# Two Helices on an EthD Domain: A Walk Through Binder Variants

Target, an EthD domain-containing protein from Sphingomonadales: MYKVMWLLKRKAGISHAQFREHYENSHARLAHKYIGHLMLEYKRNYKTETWGGGVPTEVGGSFGPCEWQYDCVTEWVMPDEAAFDEINAIFADPVIGKIFHDDEENFLDRESILLIKCDLVDTGCGDGAGTLSMTRKIGEPV

Starting binder, a 68-residue minibinder: SRRFRRSLRERRAVHRGLVAAGELDPAYRYAVIVYGQMLRQPDLSPADRREVRRLLRAAQRSLARLQQ

Folding the sequences together gives this model.
Amino acid sequence: MYKVMWLLKRKAGISHAQFREHYENSHARLAHKYIGHLMLEYKRNYKTETWGGGVPTEVGGSFGPCEWQYDCVTEWVMPDEAAFDEINAIFADPVIGKIFHDDEENFLDRESILLIKCDLVDTGCGDGAGTLSMTRKIGEPV
Amino acid sequence: SRRFRRSLRERRAVHRGLVAAGELDPAYRYAVIVYGQMLRQPDLSPADRREVRRLLRAAQRSLARLQQ
């Protein structure tokens, strides 16, 4: 498996709710159409609250609500790095790339985008018998 | 192989869906990209290689006609 994460900040002049609405109703659909078949997971994690500025376990410490500039952490999980390379080849096309660029201009601060390439280690979770959790593909029935 | 045929079916479905939506330029560009990459696989059967090559050439001709 090959995992990347995208740190995304909303464009100036829109709310977090407007950012989420555009992402879910336009951009996520567009991405699913062109590249959904290359992904095992496509998840958008919208920030509700960020905590920091201290030691979490320190009673009476300074760990608490703080500012973080990003509105969403998007996760891509793909079968292998070759799938990521194919996605990049599709987006590198000037015509297809422009379609995605133009949609991003509606809701993203494109200059603030960060990509995190991951060495994914997954130990699963316990159900009391040591069974690993399953990862579902985007759009796959439960 | 089954994996290859599933891969081809998925990519054809994306291409046909774009054509059906009237997105002809991106549809043909998508097809050229993905079929070109499939031909780089070293273990294609002769029949599978011929089919992908046919699809690639048809997409290339269609793209060329749009650009006239």
């Amino acid at each position: 498996m090959y995992k990347v994460m995208w740190l995304l900040k909303r464009k100036a002049g829109i709310s977090h709710a407007q950012f989420r609405e555009h992402y879910e109703n336009s951009h996520a659909r567009l991405a699913h159409k062109y590249i959904g078949h290359l992904m095992l997971e496509y998840k958008r994690n919208y920030k509700t609250e960020t905590w920091g500025g201290g030691v979490p376990t320190e009673v009476g410490g300074s760990f608490g609500p703080c500012e973080w500039q990003y509105d969403c952490v998007t996760e891509w999980v793909m079968p292998d790095e070759a799938a990521f390379d194919e996605i990049n080849a599709i987006f590198a096309d000037p015509v297809i790339g422009k379609i995605f660029h133009d949609d991003e201009e509606n809701f993203l601060d494109r200059e603030s985008i960060l990509l995190i390439k991951c060495d994914l280690v997954d130990t699963g979770c316990g159900d009391g018998a040591g069974t690993l959790s399953m990862t579902r593909k985007i759009g796959e029935p439960v | 192989s089954r994996r290859f045929r599933r891969s081809l079916r998925e990519r054809r479905a994306v291409h046909r869906g774009l054509v059906a939506a009237g997105e002809l330029d991106p549809a043909y560009r998508y097809a050229v990209i993905v079929y070109g990459q499939m031909l780089r696989q070293p273990d294609l059967s002769p029949a599978d290689r011929r089919e992908v090559r046919r699809l690639l050439r048809a997409a290339q001709r269609s793209l060329a006609r749009l650009q006239q």

The structures and the effects on binding described here are all computed; none has been measured in an experiment.

The binder uses its first two helices. From helix 1, Glu10, Arg11 and Val14 lie against the target's His37, and Leu18 reaches target Lys33 and Tyr34. Arg11 also forms a salt bridge with target Glu86. From helix 2, Asp25 and Pro26 sit by target Val95, with Pro26 also touching Tyr34 and Ile99. Arg29 pairs with target Asp93, Tyr30 hydrogen-bonds to His37, and Ile33 and Val34 meet target Ile90. Gln37 lies against Glu86.

The target surface is therefore mixed: greasy patches around Ile90 and Val95, an aromatic patch at Tyr34 and His37, and acidic residues at Glu86 and Asp93. Each variant below is compared with the baseline, the best design so far.

## 1. L18M

This substitution is on helix 1, where Leu18 rests against target Lys33 and Tyr34. Methionine is also hydrophobic, but longer and more flexible.

Carrying L18M, the binder is predicted to be impaired in binding relative to the baseline, which stays as it was. The variant's modelled pose is too uncertain to read new contacts from. One possible reason is that the flexible chain pays more to settle against Tyr34.

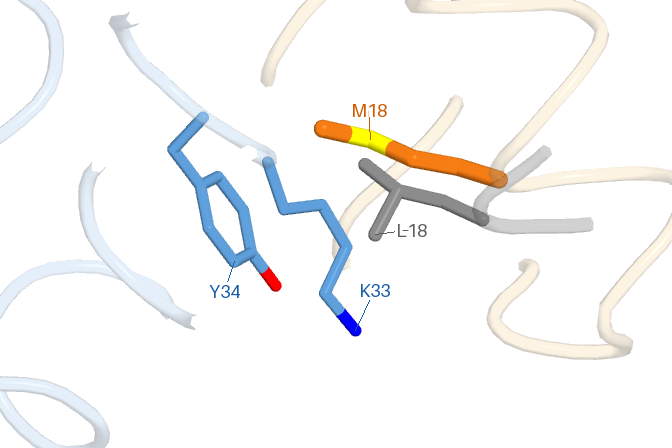
L18M on the binder, with the old side chain in gray, the new one in orange and target residues Lys33 and Tyr34 in blue. These views use one predicted model apiece and draw its polar contacts as dashes; a bond that most other predictions lack is treated as absent in the text.

## 2. D25L

Asp25 sits near the start of helix 2, against target Val95. Leucine swaps its negative charge for a larger, greasy side chain.

D25L likely makes the binder a much looser binder than the baseline, according to the prediction, and is not kept. No reliable pose emerges, so its contacts are unknown. Being next to a valine evidently does not guarantee that a greasy residue will help; the lost negative charge probably matters more.

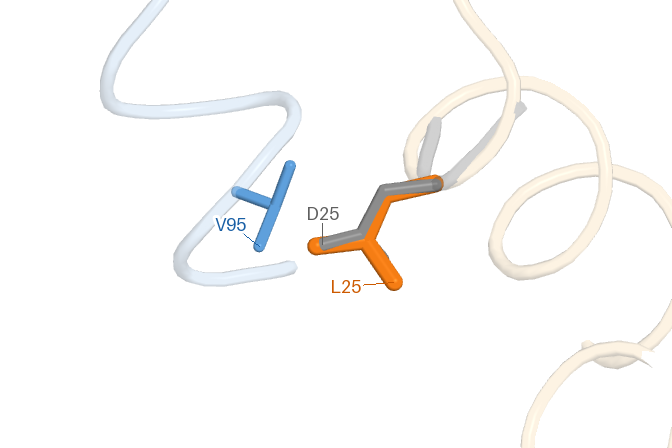
D25L laid onto the earlier design's pose, with target residue Val95.

## 3. I33L

Ile33, in the middle of helix 2, touches target Ala89, Ile90 and Asp93. Leucine has the same number of carbons, branched at a different point.

One would expect the I33L variant, compared with the baseline, to bind the target more weakly. It is set aside. The model gives no trustworthy placement for Leu33. Since polarity and size hardly change, the difference in shape is the likeliest cause.

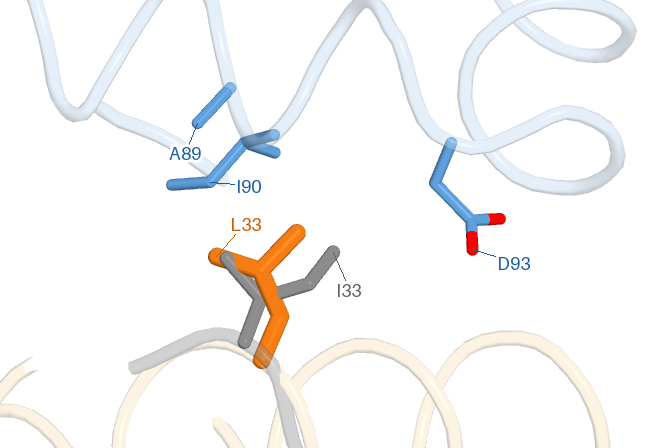
I33L on the binder, with target residues Ala89, Ile90 and Asp93.

## 4. R29H/I33W

Two helix 2 positions change together. Arg29 touches target Asp93 and Val95 and forms a salt bridge with Asp93; Ile33 touches Ala89, Ile90 and Asp93. Histidine is shorter and less reliably charged than arginine, while tryptophan is far bulkier than isoleucine.

Relative to the baseline, R29H/I33W is predicted to make a far poorer binder of the target, so the baseline is unchanged. The new contacts cannot be read with confidence. A weakened charge pair and a crowded Ile33 site are both plausible reasons, but this variant cannot separate them.

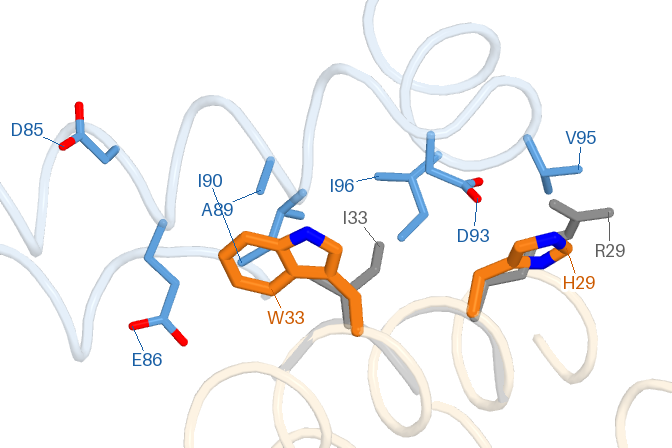
R29H and I33W laid onto the earlier design's pose, with target residues including Ala89, Ile90, Asp93 and Val95.

## 5. R29E

Here Arg29 changes alone. The baseline arginine bridges to target Asp93 and lies along Val95; glutamate reverses its charge.

Carrying R29E, the binder is predicted to be severely impaired in binding relative to the baseline, and the substitution is dropped. The pose is again unreliable. The simplest inference is charge repulsion: a glutamate here would face the acidic Asp93.

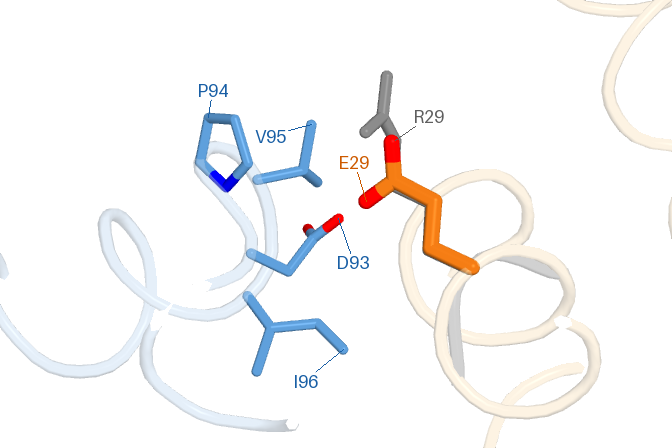
R29E laid onto the earlier design's pose, with target residues Asp93, Pro94, Val95 and Ile96.

## 6. D25E

Back at the start of helix 2, Asp25 still touches target Val95. Glutamate keeps the negative charge and adds one carbon to the side chain.

D25E likely makes the binder a tighter binder than the baseline, by prediction, and it becomes part of the new baseline. Glu25 touches Val95 just as Asp25 did, so the contacts do not explain the gain. What can be said is that the charge is preserved.

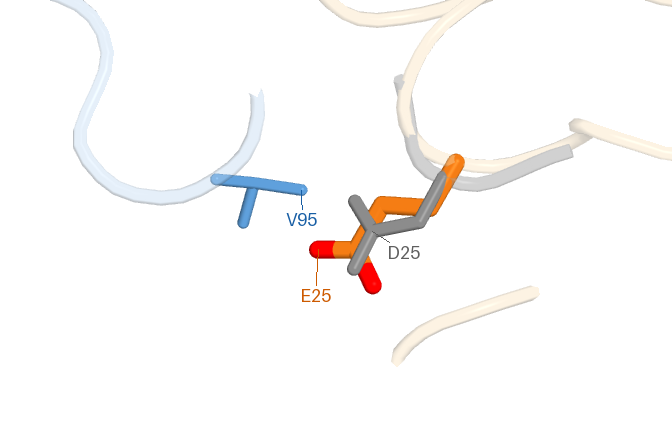
D25E on the binder, with target residue Val95.

## 7. L18E

Leu18 is still the baseline residue on helix 1, against target Lys33 and Tyr34. Glutamate brings a negative charge, which might look attractive beside the positive Lys33.

One would expect the L18E variant, compared with the baseline, to bind the target much more weakly. Leucine stays. No dependable pose shows whether Glu18 meets Lys33 at all. The likely cost is placing a charged group where a hydrophobic one had covered Tyr34.

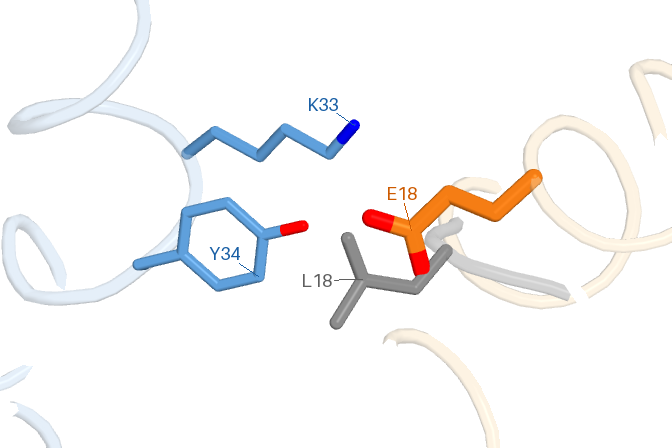
L18E on the binder, with target residues Lys33 and Tyr34.

## 8. L18M/Q37F

This variant pairs a helix 1 substitution with one further along helix 2. Leu18 touches target Lys33 and Tyr34; Gln37 touches only Glu86. Phenylalanine replaces a polar side chain with a large aromatic one.

Relative to the baseline, L18M/Q37F is predicted to make a better binder of the target, and both substitutions carry forward. Met18 keeps Tyr34 but loses Lys33, and Glu10 loses its packing on His37. Phe37, by contrast, now touches Asp85, Glu86 and Ala89. That broader hydrophobic contact may account for the gain, though Q37F was never tested alone.

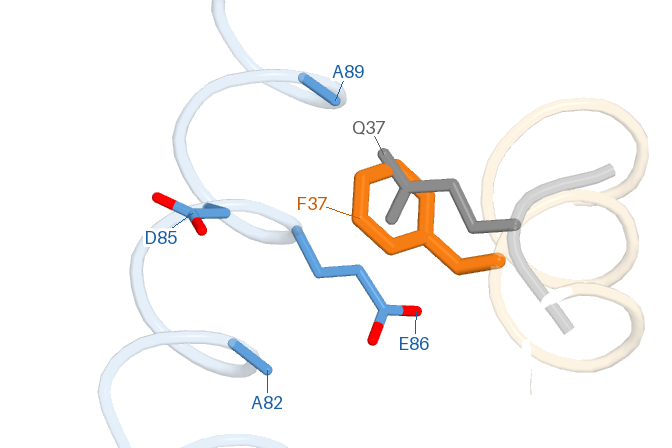
Q37F, from the L18M/Q37F variant, with target residues Ala82, Asp85, Glu86 and Ala89.

## 9. R29I

Arg29 still pairs with target Asp93 and lies against Val95. Isoleucine is uncharged and hydrophobic, which could in principle suit the valine.

Carrying R29I, the binder is predicted to be greatly impaired in binding relative to the baseline, which keeps its arginine. The model does not settle on a pose. The probable reason is that isoleucine cannot replace the charge pairing with Asp93.

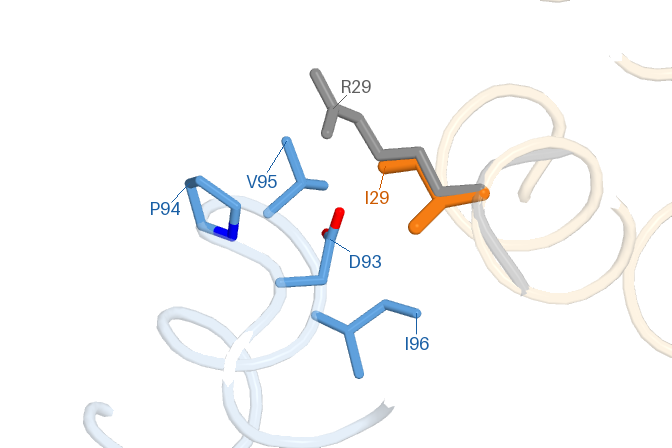
R29I laid onto the earlier design's pose, with target residues Asp93, Pro94, Val95 and Ile96.

## 10. E25D

This substitution restores the starting residue at position 25, now alongside Met18 and Phe37. Glu25 touches target Val95, and aspartate is the shorter acid.

E25D likely makes the binder neither tighter nor looser than the baseline, as modelled, and glutamate is retained. Asp25 touches Val95 too. The charge is the same in both, which fits the near-equal result; the earlier advantage of glutamate may depend on the rest of the design.

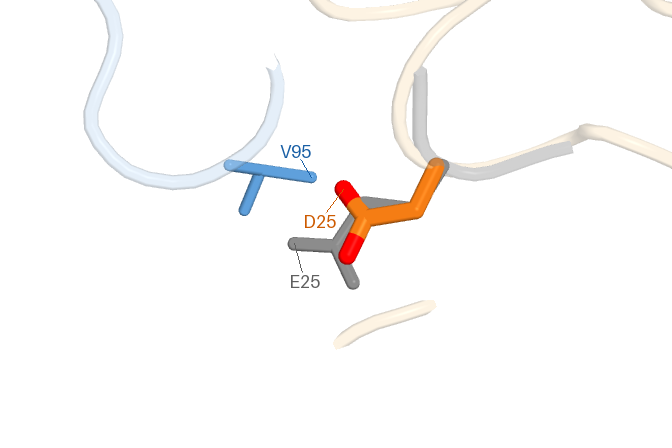
E25D on the binder, with target residue Val95.

## 11. E23Q

Glu23 lies in the loop between helices 1 and 2, where it forms a salt bridge with target Lys33 in the baseline. Glutamine is nearly the same size but carries no charge.

One would expect the E23Q variant, compared with the baseline, to bind the target far more weakly. Glutamate stays. The new pose is not dependable, but because the size is so similar, loss of the charge pairing with Lys33 is the natural inference.

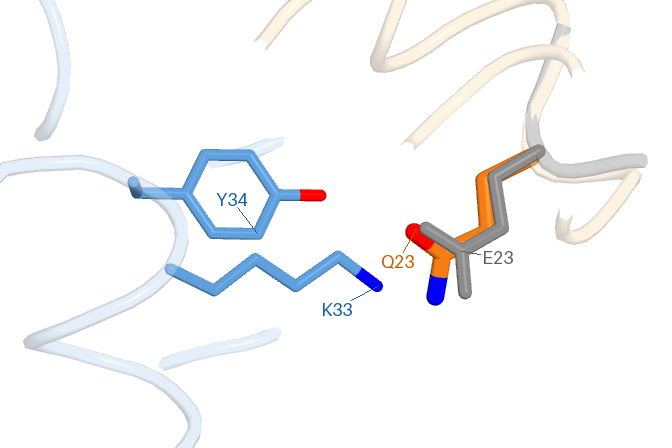
E23Q laid onto the earlier design's pose, with target residues Lys33 and Tyr34.

## 12. E10L/E25Q

Two acidic residues are neutralized together. Glu10, on helix 1, makes only marginal contact with target His37 in this baseline; Glu25, on helix 2, touches Val95. Leucine is hydrophobic, while glutamine is polar but uncharged.

Relative to the baseline, E10L/E25Q is predicted to make a far poorer binder of the target, and neither substitution is kept. With no confident placement, the contacts cannot show why. Losing negative charge is a possible cause, but the two positions cannot be told apart.

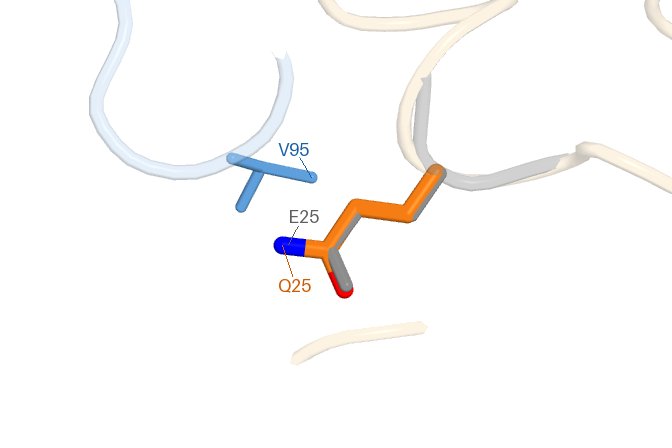
E25Q, from the E10L/E25Q variant, laid onto the earlier design's pose, with target residue Val95.

## 13. Y30F

Tyr30, on helix 2, hydrogen-bonds to target His37 and packs against His37 and Ile90. Phenylalanine keeps the ring but lacks the hydroxyl.

Carrying Y30F, the binder is predicted to be essentially unchanged in binding relative to the baseline, and tyrosine remains. Phe30 still packs on His37 and Ile90 and adds contact with Tyr34, but the hydrogen bond is gone. The two changes may roughly cancel, with the shared aromatic ring doing most of the work.

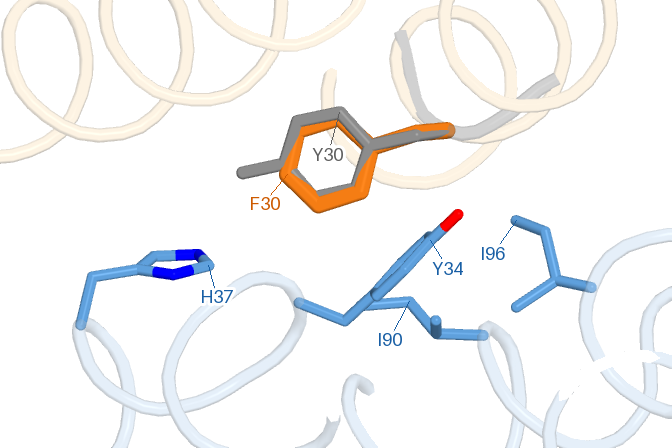
Y30F on the binder, with target residues Tyr34, His37, Ile90 and Ile96.

## 14. R29M

Arg29 again holds target Asp93 through a salt bridge and touches Val95. Methionine is long and flexible like arginine, but uncharged.

R29M likely makes the binder a much looser binder than the baseline, according to the prediction, so arginine stays. The pose is too uncertain to list contacts. Since methionine offers length without charge, the missing positive charge is again the probable reason.

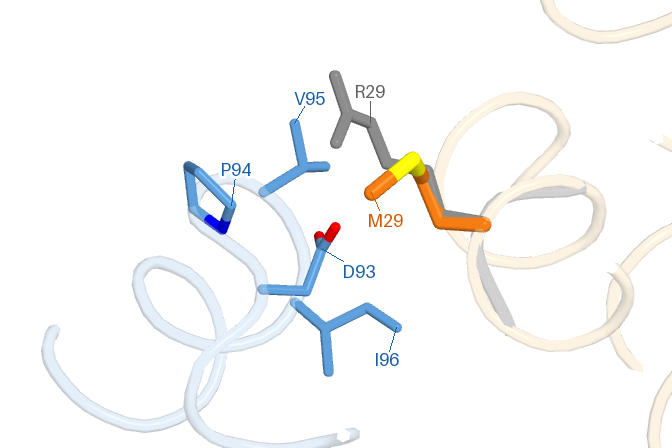
R29M laid onto the earlier design's pose, with target residues Asp93, Pro94, Val95 and Ile96.

## 15. D48E

Asp48 is on helix 3, with no steady contact with the target. Glutamate keeps the charge and lengthens the side chain.

One would expect the D48E variant, compared with the baseline, to bind the target more tightly, and it becomes the new baseline. Glu48 does not touch the target steadily either. Elsewhere, Glu10 regains packing on His37 while Pro26 loses Tyr34. These small shifts do not clearly explain the gain.

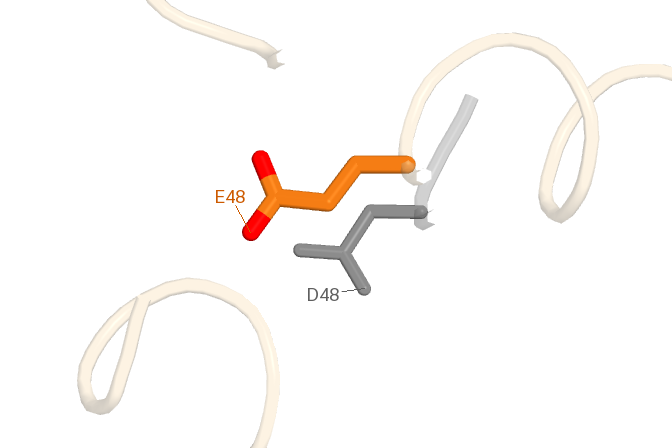
D48E on helix 3 of the binder, with no target residue close enough to be drawn.

## 16. I33L

The isoleucine-to-leucine substitution returns in the updated baseline. Ile33 still touches target Ala89, Ile90 and Asp93.

Relative to the baseline, I33L is predicted to make a poorer binder of the target, and isoleucine stays. This time the contacts are readable: Leu33 keeps Asp93 but loses Ala89 and Ile90. The differently branched side chain probably fits this hydrophobic patch less well.

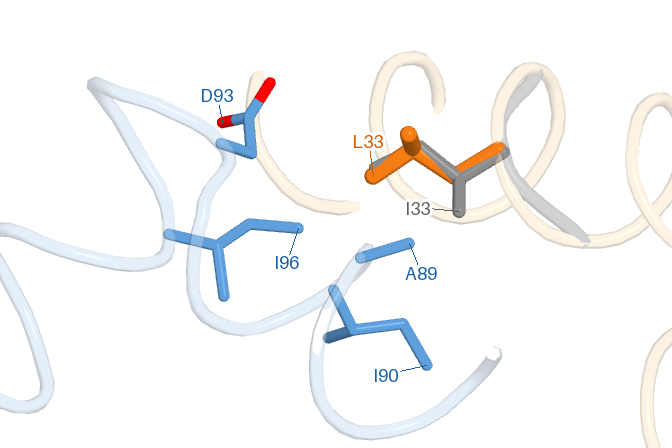
I33L on the binder, with target residues Ala89, Ile90, Asp93 and Ile96.

## The final design

The best design is the D48E variant, which combines L18M, D25E, Q37F and D48E. It is predicted to bind far more strongly than the starting binder, and its modelled interface is confident. That interface also includes a salt bridge between binder Arg3 and target Asp80.

Final binder: SRRFRRSLRERRAVHRGMVAAGELEPAYRYAVIVYGFMLRQPDLSPAERREVRRLLRAAQRSLARLQQ

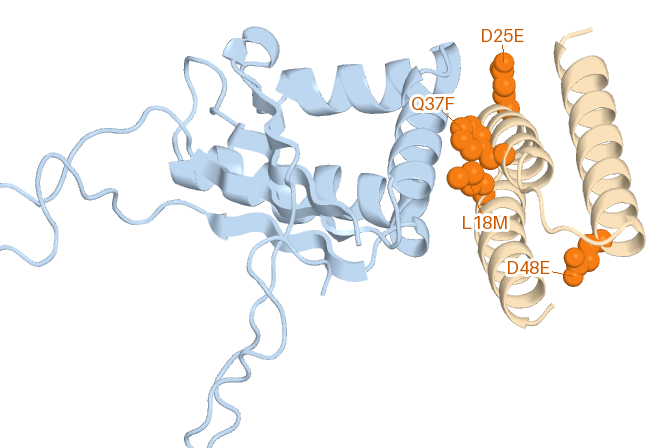
The whole final complex, with the target in pale blue, the binder in pale orange and the side chains that differ from the start as orange spheres.

## What this target wants from a binder

The predictions favor charge pairing at the edges of the site. Position 29 needs arginine, facing target Asp93: glutamate, isoleucine and methionine each fail badly there, as does histidine when paired with I33W. Position 23 favors glutamate, facing Lys33. At position 25, either acid is tolerated, while leucine is strongly disfavored; glutamine also appears in a failed variant, but only alongside E10L.

Between these charges, the predictions favor well-shaped hydrophobic and aromatic side chains. Position 33 prefers isoleucine over leucine against Ala89 and Ile90. Position 30 wants an aromatic ring by His37 and Ile90, with or without the hydroxyl. Position 37 probably benefits from phenylalanine across Asp85, Glu86 and Ala89, though that evidence comes from a paired variant. Position 18 should stay hydrophobic against Tyr34: glutamate is strongly disfavored, and methionine does worse alone in the starting design but belongs to the successful pair with Phe37.

The main things to avoid are removing a charge that faces an opposite charge on the target, and assuming that any greasy residue suits a greasy neighbor. The gain from D48E, away from the interface, is a reminder that contacts alone do not explain every prediction.